The target is a bacterial YdhG-like domain-containing protein: MTAAATPSASGSSASTASSTPPDIDAYIAGRPAEVRELLQQLRERIHAAVPDAGETIKYGMPTFELPNGYRMYFAAWAKHVGIYPVPRGGDDVEAALAEYRHAKDTVRFPLREPIPWELVDRIALLLAARRKS

The starting binder is a nanobody, numbered sequentially along its chain: QVQLQESGGGLVQAGGSLRLSCAASGTISDFIFAGWYRQAPGKERELVAGIFFGDDTNYADSVKSRFTISRDNAKNTVYLQMNSLKPEDTAVYYCAAELYGSPAIDYWGQGTQVTVSS

In silico complex, binder last:
Amino acid sequence: MTAAATPSASGSSASTASSTPPDIDAYIAGRPAEVRELLQQLRERIHAAVPDAGETIKYGMPTFELPNGYRMYFAAWAKHVGIYPVPRGGDDVEAALAEYRHAKDTVRFPLREPIPWELVDRIALLLAARRKS
Amino acid sequence: QVQLQESGGGLVQAGGSLRLSCAASGTISDFIFAGWYRQAPGKERELVAGIFFGDDTNYADSVKSRFTISRDNAKNTVYLQMNSLKPEDTAVYYCAAELYGSPAIDYWGQGTQVTVSS
């Protein structure tokens, strides 16, 4: 049996930069341990759906730069994962999204429920298929 | 083109409060993100607080429980309520926003100075 990890001491290094992870690996490492695998799967699903997507961090959260010039974001919150933005799709994708839609163009997946991975794929493809404005 | 204008900065004693406002020339409910960054002398700019579509909010650890971000869509304004201010909060505060589009474009205000005296 391994002892529980000691909480980090106060006075973390680079304190002004601690609120902005430098990359998605660092973002995920900074989340509670129980969601890290889920967030890595989400990241990998987005790349599988959109192989040319770039990665960065904006607003302290995982950011995907899509080849059509749009950006896609996700973040883990206390009780859900948010995906931004999720514009309206066709009738069948909207029927599948309906229970997860929140406010304007936000999708929330509750952390206490399995992530509908096929729906994540459809969201990524919907964003990647948008025409440039 | 979106323009962002900050107001509400100033000089305040430690333990005091300030409310920053960021008025937008576009429709604020169309922003995927709106929020506040700050930059102290000799430091890198850091995210302080942000609000996304669906009103999910994110805060820097150093300001959690002391600062509150909110928005008023009718006034096209984003607010940062700053309570229990500390000298370490002294910085130029910048409003930032992203309108969803292709290409994605970031907008920045000109900044407002907040100075917290000990």

All structures and binding effects described here are computed predictions, not measurements.

Step 1. How does a binder with S29V and F53S compare with the starting design?

Result: It is predicted to bind about as well. In CDR2, Phe53 lies against the target's Pro85, Lys104 and Asp105. Ser53 gives up that packing but still hydrogen-bonds to target Thr106, while Val29 in CDR1 makes no lasting contact. The ring may therefore be dispensable. The starting design remains the incumbent, the best so far.

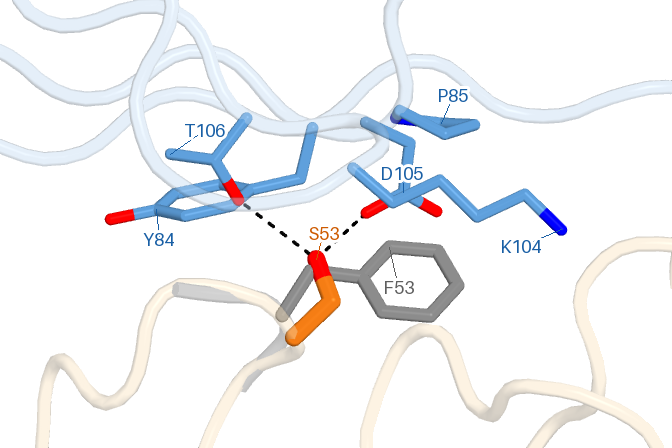
F53S, with the old side chain gray, the new one orange, and target residues Tyr84, Pro85, Lys104, Asp105 and Thr106 blue. Throughout, dashed lines are the polar contacts of just the one model drawn; some don't hold up in repeat predictions, and the text doesn't count them.

Step 2. True or false: F53G with N58A strengthens binding to the target?

Result: True; predicted binding improves, and this variant becomes the incumbent. Gly53 sheds the ring's packing, and Ala58 loses a hydrogen bond to the target's Tyr59 backbone while staying against Trp77. The binder shifts, and its Asp55 gains a salt bridge with target Arg108. Smaller side chains may let CDR2 settle more favorably, though neither mutation can be credited alone.

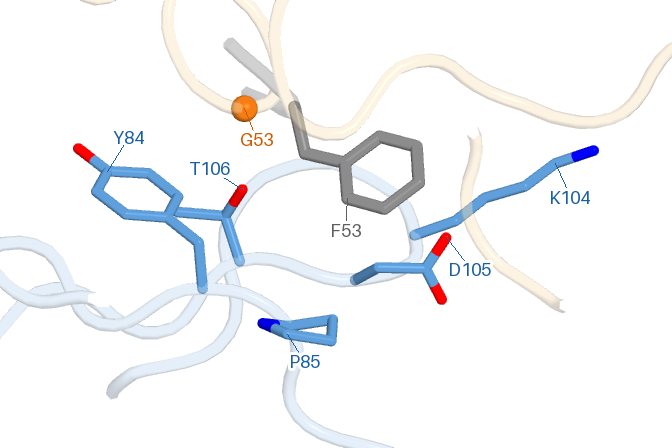
F53G beside target Tyr84, Pro85, Lys104, Asp105 and Thr106.

Step 3. Is the variant with I32L and D55R worth pursuing for binding?

Result: No, it is predicted to bind worse, and the incumbent stays. Leu32 adds target Tyr84 to the contacts Ile32 makes with Tyr73 and Pro85. Arg55 keeps a hydrogen bond to target His102 but replaces the salt bridge to Arg108 with a close pairing of positive charges, a plausible source of the loss.

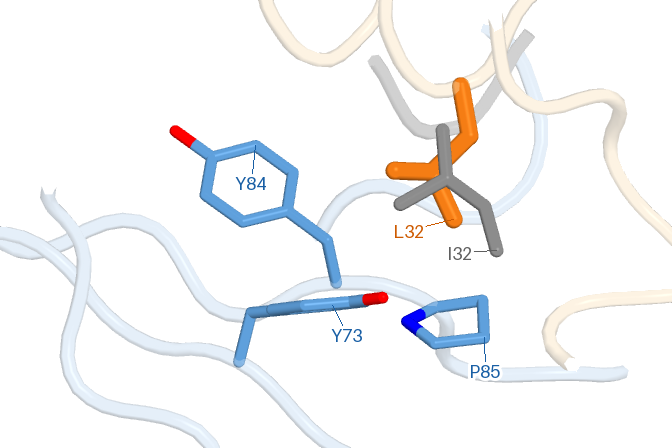
I32L with target Tyr73, Tyr84 and Pro85.

Step 4. How do F33L and D56I affect the binder relative to the incumbent?

Result: Modelled binding is far weaker, so both are dropped. Asp56 hydrogen-bonds to the target's Trp77, His80 and Tyr84 and pairs with Arg108. Nonpolar isoleucine can do none of this and only grazes Trp77. Leu33 reaches target Met61 and Tyr73 as well as Tyr59, but the binder's Ile32 loses its packing. The missing polar network is the likeliest cause.

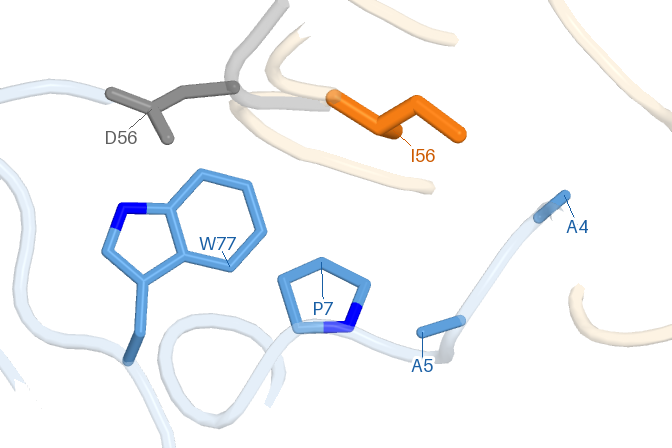
D56I, with the old binder overlaid on the new pose, near target Ala4, Ala5, Pro7 and Trp77.

Step 5. True or false: G54T with A104Q tightens binding?

Result: False; predicted binding is essentially unchanged, and neither is kept. Thr54 reaches target Ala103, where glycine has no stable partner. In CDR3, Gln104 trades alanine's contact with target Arg71 for packing and a hydrogen bond at the Gly69 backbone. The new contacts bring no apparent net gain.

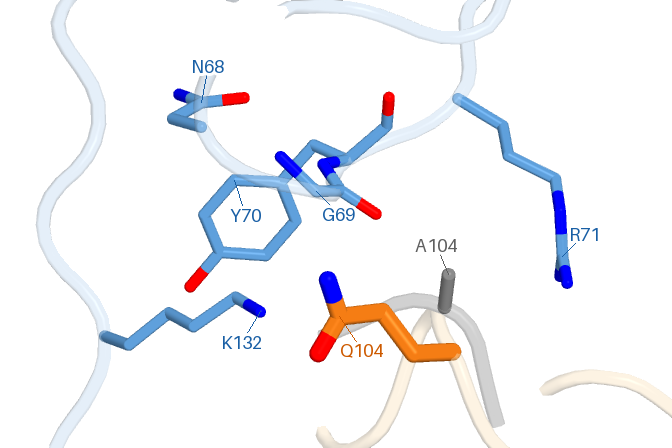
A104Q among target Asn68, Gly69, Tyr70, Arg71 and Lys132.

Step 6. Is F52T with D55S worth pursuing?

Result: Not for binding, which is computed to be about the same; the incumbent stands. Thr52 retains target Trp77 and Tyr84 but loses phenylalanine's reach to Tyr59 and Met61. Ser55 gives up the bonds to target His102 and Arg108. The binder's Gly54 backbone now hydrogen-bonds to target Thr106 and Arg108, which may compensate.

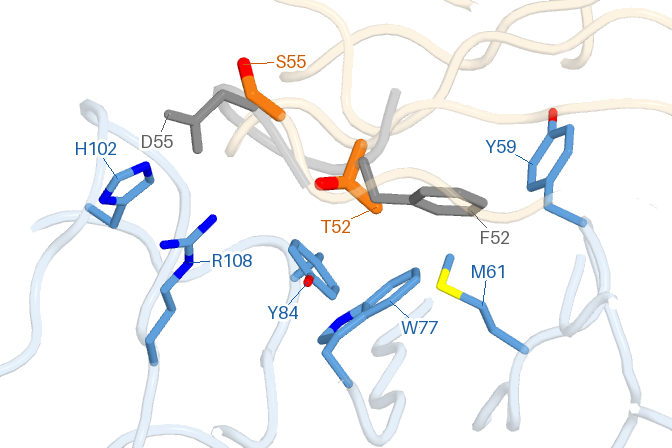
F52T and D55S with target Tyr59, Met61, Trp77, Tyr84, His102 and Arg108.

Step 7. How does the variant with I32M and Y100I compare with the incumbent?

Result: It is expected to match it, and is set aside. Flexible Met32 extends its packing to the target's Tyr59 and Tyr84. Tyr100 in CDR3 covers target Pro85, Pro87, Asp105 and Arg130, whereas Ile100 retains only Asp105. A gain in one loop may cancel a loss in the other.

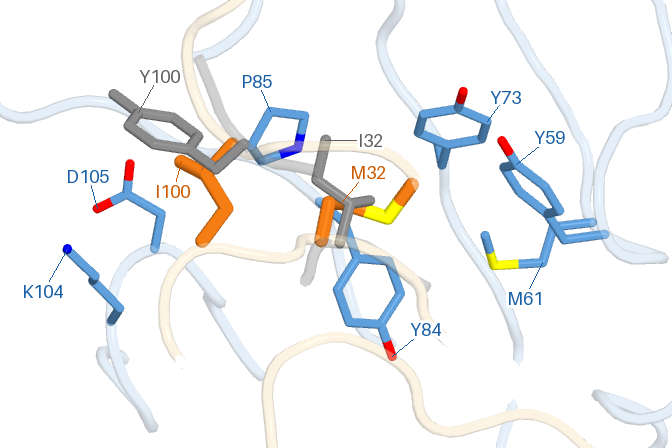
I32M and Y100I with target Tyr59, Tyr73, Tyr84, Pro85 and Asp105.

Step 8. True or false: S102R with A104G strengthens binding?

Result: False; modelled binding hardly changes, and the incumbent holds. Neither serine nor arginine at binder position 102 engages the target consistently. Gly104 loses most of alanine's contact with target Arg71, suggesting that this methyl group contributes little.

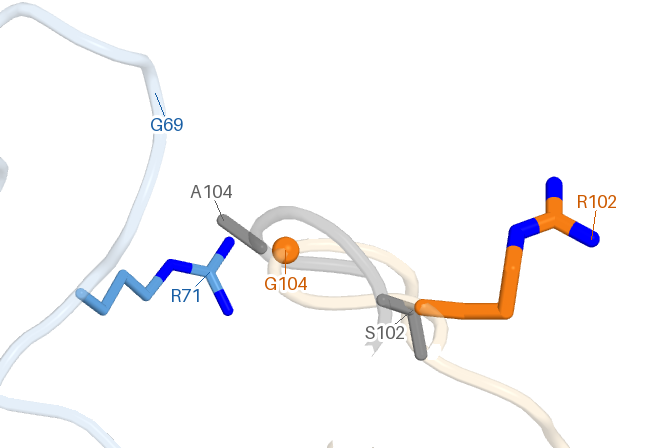
A104G and S102R with target Gly69 and Arg71.

Step 9. Is the combination of I32Y and A58Y worth pursuing?

Result: No, it is predicted to bind far worse and is discarded. Tyr32 still meets the target's Tyr73 and Pro85, and Tyr58 still meets its Trp77, but the binder moves and its Glu98 stops packing against target Tyr73. The larger rings may crowd the interface, although the contacts alone do not explain so large a drop.

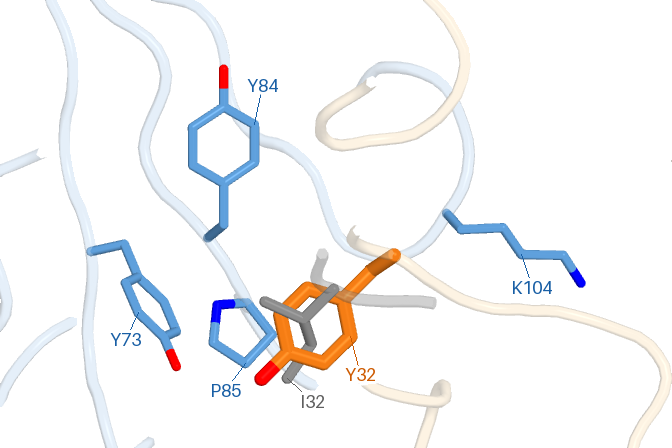
I32Y beside target Tyr73, Tyr84, Pro85 and Lys104.

Step 10. How do I32L and A104G together fare against the incumbent?

Result: Predicted binding is about level, so neither is carried forward. Leu32 rests on target Tyr73 and Pro85 as isoleucine does, consistent with a conservative hydrophobic swap. Gly104 again loosens the contact with target Arg71 at no evident cost.

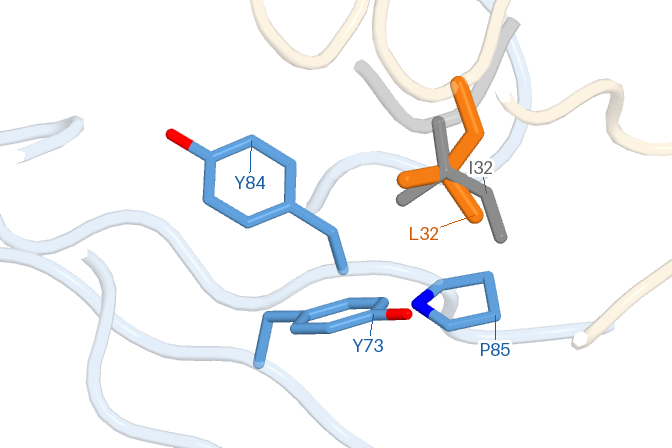
I32L next to target Tyr73, Tyr84 and Pro85.

Step 11. True or false: G53A with Y100H improves binding?

Result: False; computed binding is much the same, and the incumbent remains. The added methyl of Ala53 meets target Tyr84. His100 keeps target Pro85 and Asp105, loses Pro87 and Arg130, and hydrogen-bonds to the Lys104 backbone. The binder's Asp55 loses its polar bonds while its Gly54 backbone picks up target Arg108, so the exchanges may balance.

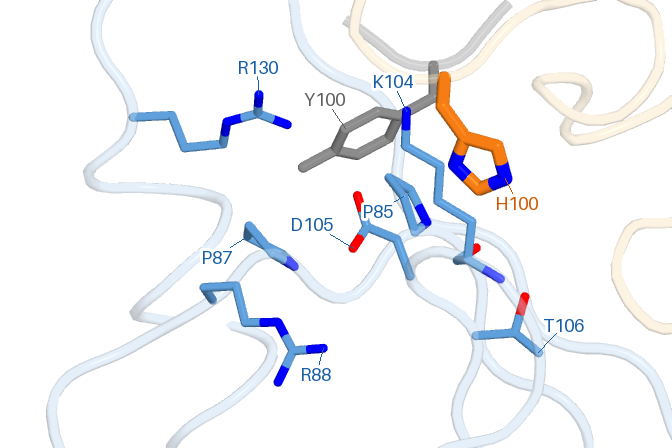
Y100H among target Pro85, Pro87, Lys104, Asp105 and Arg130.

Step 12. Is the variant with I32L and F52V worth pursuing?

Result: Yes, it is predicted to bind better and becomes the incumbent. Leu32 adds target Tyr84 to Tyr73 and Pro85. Val52 lets go of target Tyr59 but keeps Met61, Trp77 and Tyr84, and the binder's Tyr100 gains a hydrogen bond to the target's Lys104 backbone. Since I32L brings no gain in its earlier pairings, compact, nonpolar valine may matter, alone or together with leucine.

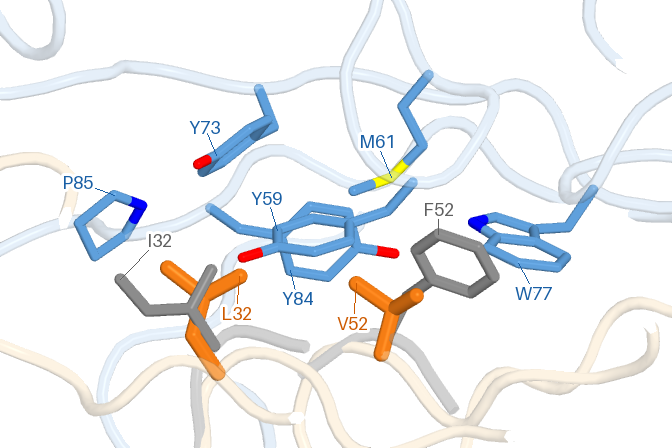
F52V and I32L with target Tyr59, Met61, Tyr73, Trp77, Tyr84 and Pro85.

Step 13. How does adding F31Y and G101S affect the incumbent?

Result: The variant is expected to bind about equally and is not adopted. Neither aromatic residue at binder position 31 holds on to the target, and Ser101 loses glycine's faint contact with target Tyr70 and Arg130. Both positions appear peripheral.

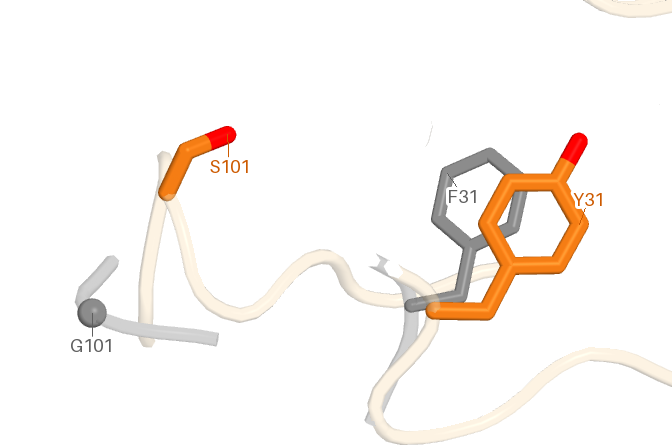
G101S and F31Y, with the old binder overlaid on the new pose and no target residue near enough to draw.

Step 14. True or false: A97E with S102M strengthens binding?

Result: False; predicted binding is essentially unchanged, leaving the incumbent in place. Ala97 only brushes target Tyr59, and Glu97 finds no lasting partner on the target for its charge. Met102, like serine, merely skims target Tyr70.

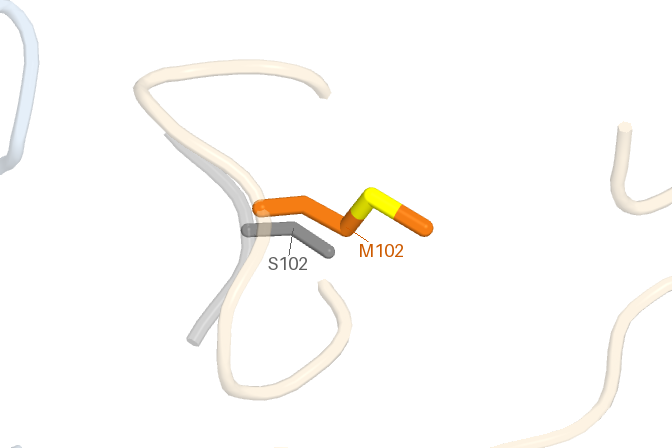
S102M, with no target residue near enough to draw.

Step 15. Is D55E with D56L worth pursuing?

Result: No, modelled binding is weaker, and both are rejected. Glu55 keeps the negative charge yet loses the bonds to target His102 and Arg108. Leu56 lies against target Trp77 and Tyr84 but cannot reproduce aspartate's hydrogen bonds or salt bridge. As in step 4, hydrophobic bulk seems a poor substitute for Asp56, though neither step changes it alone.

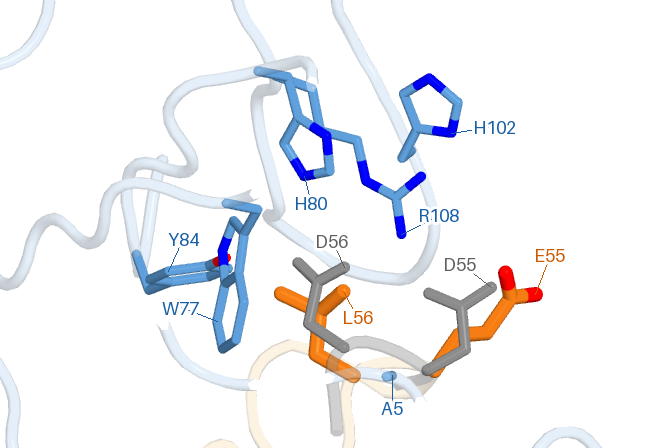
D56L and D55E with target Trp77, His80, Tyr84, His102 and Arg108.

Step 16. How does the variant with T57I and G101S compare with the incumbent?

Result: It is predicted to outperform the incumbent, and replaces it. Ile57, like threonine, only grazes target Trp77, and Ser101 stays at the fringe of target Tyr70 and Arg130. The binder's Asp56 gains a hydrogen bond to target Trp77, while its Tyr100 loses one to the target's Lys104 backbone. G101S brings no gain in step 13, hinting at a role for Ile57, but the contacts offer no clear explanation.

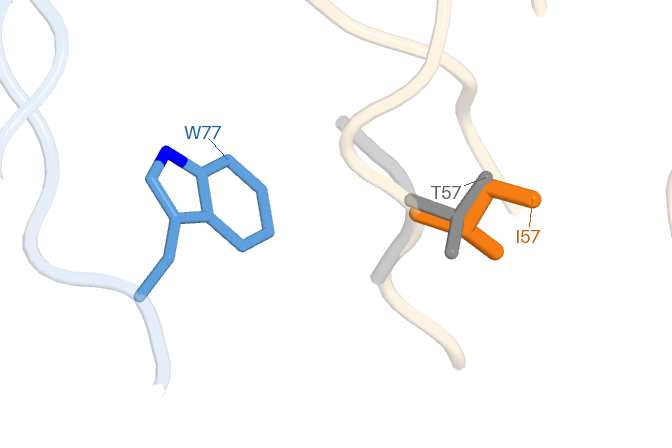
T57I beside target Trp77.

Step 17. True or false: G53Y with S102Y strengthens binding?

Result: False; predicted binding gets far weaker, and the incumbent stays. Both tyrosines add contacts: Tyr53 with the target's Pro85, Lys104 and Asp105, and Tyr102 with its Asn68, Gly69, Tyr70 and Lys132. However, the binder shifts, its Val52 leaves target Trp77, and its Asp55 loses target His102 and Arg108. The rings may gain their contacts by displacing CDR2.

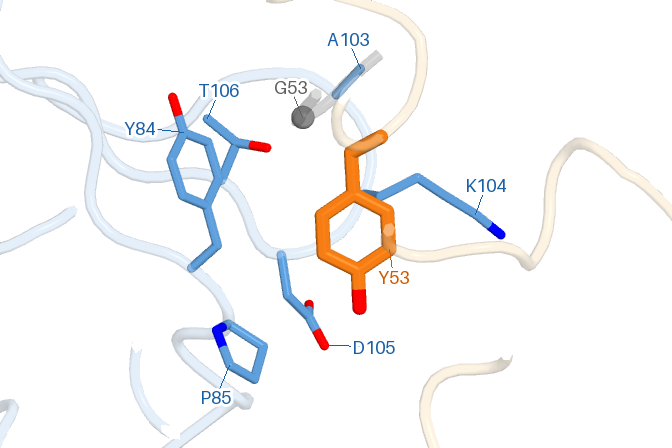
G53Y among target Tyr84, Pro85, Ala103, Lys104, Asp105 and Thr106.

The best design overall comes from step 16 and carries I32L, F52V, F53G, T57I, N58A and G101S. It is predicted to bind far better than the start, with a confidently modelled interface.

Its sequence is: QVQLQESGGGLVQAGGSLRLSCAASGTISDFLFAGWYRQAPGKERELVAGIVGGDDIAYADSVKSRFTISRDNAKNTVYLQMNSLKPEDTAVYYCAAELYSSPAIDYWGQGTQVTVSS

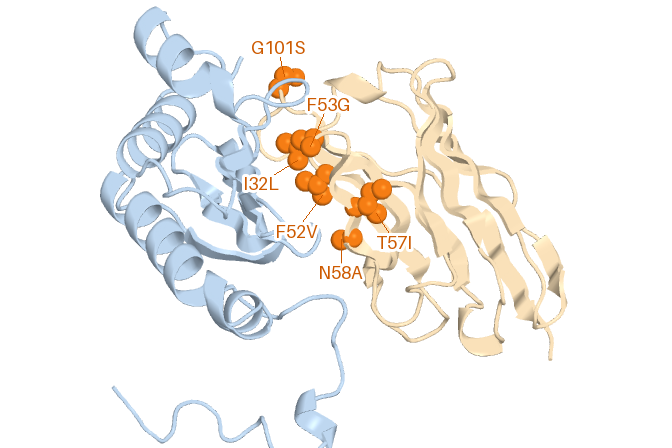
The final complex, with the target pale blue, the binder pale orange, and side chains that differ from the start as orange spheres.

Against this target, the predictions favor an acidic, compact CDR2. Binder Asp56 appears central, bonding to the target's Trp77, His80, Tyr84 and Arg108. Binder Asp55 supports it at target His102 and Arg108, though its bonds can be lost without a net penalty. Aliphatic side chains suit binder positions 32 and 52, where leucine and valine together cover target Met61, Tyr73, Trp77, Tyr84 and Pro85. Small residues are favored nearby on the binder: glycine or alanine at 53, and alanine at 58.

The favored design also surrounds target Tyr59 with Phe33, Tyr37, Leu47 and Glu98, and pairs its Asp30 and Asp106 with target Lys104 and Lys58, respectively, although most of these binder positions go untested. Binder Tyr100 packs broadly but seems replaceable by histidine or isoleucine.

Because the mutations come in pairs, individual preferences remain inferences. The predictions argue against a hydrophobic residue at binder position 56, a positive charge at 55, and paired tyrosines at 32 and 58 or at 53 and 102. They favor a close fit that preserves the polar bonds of CDR2 over added bulk.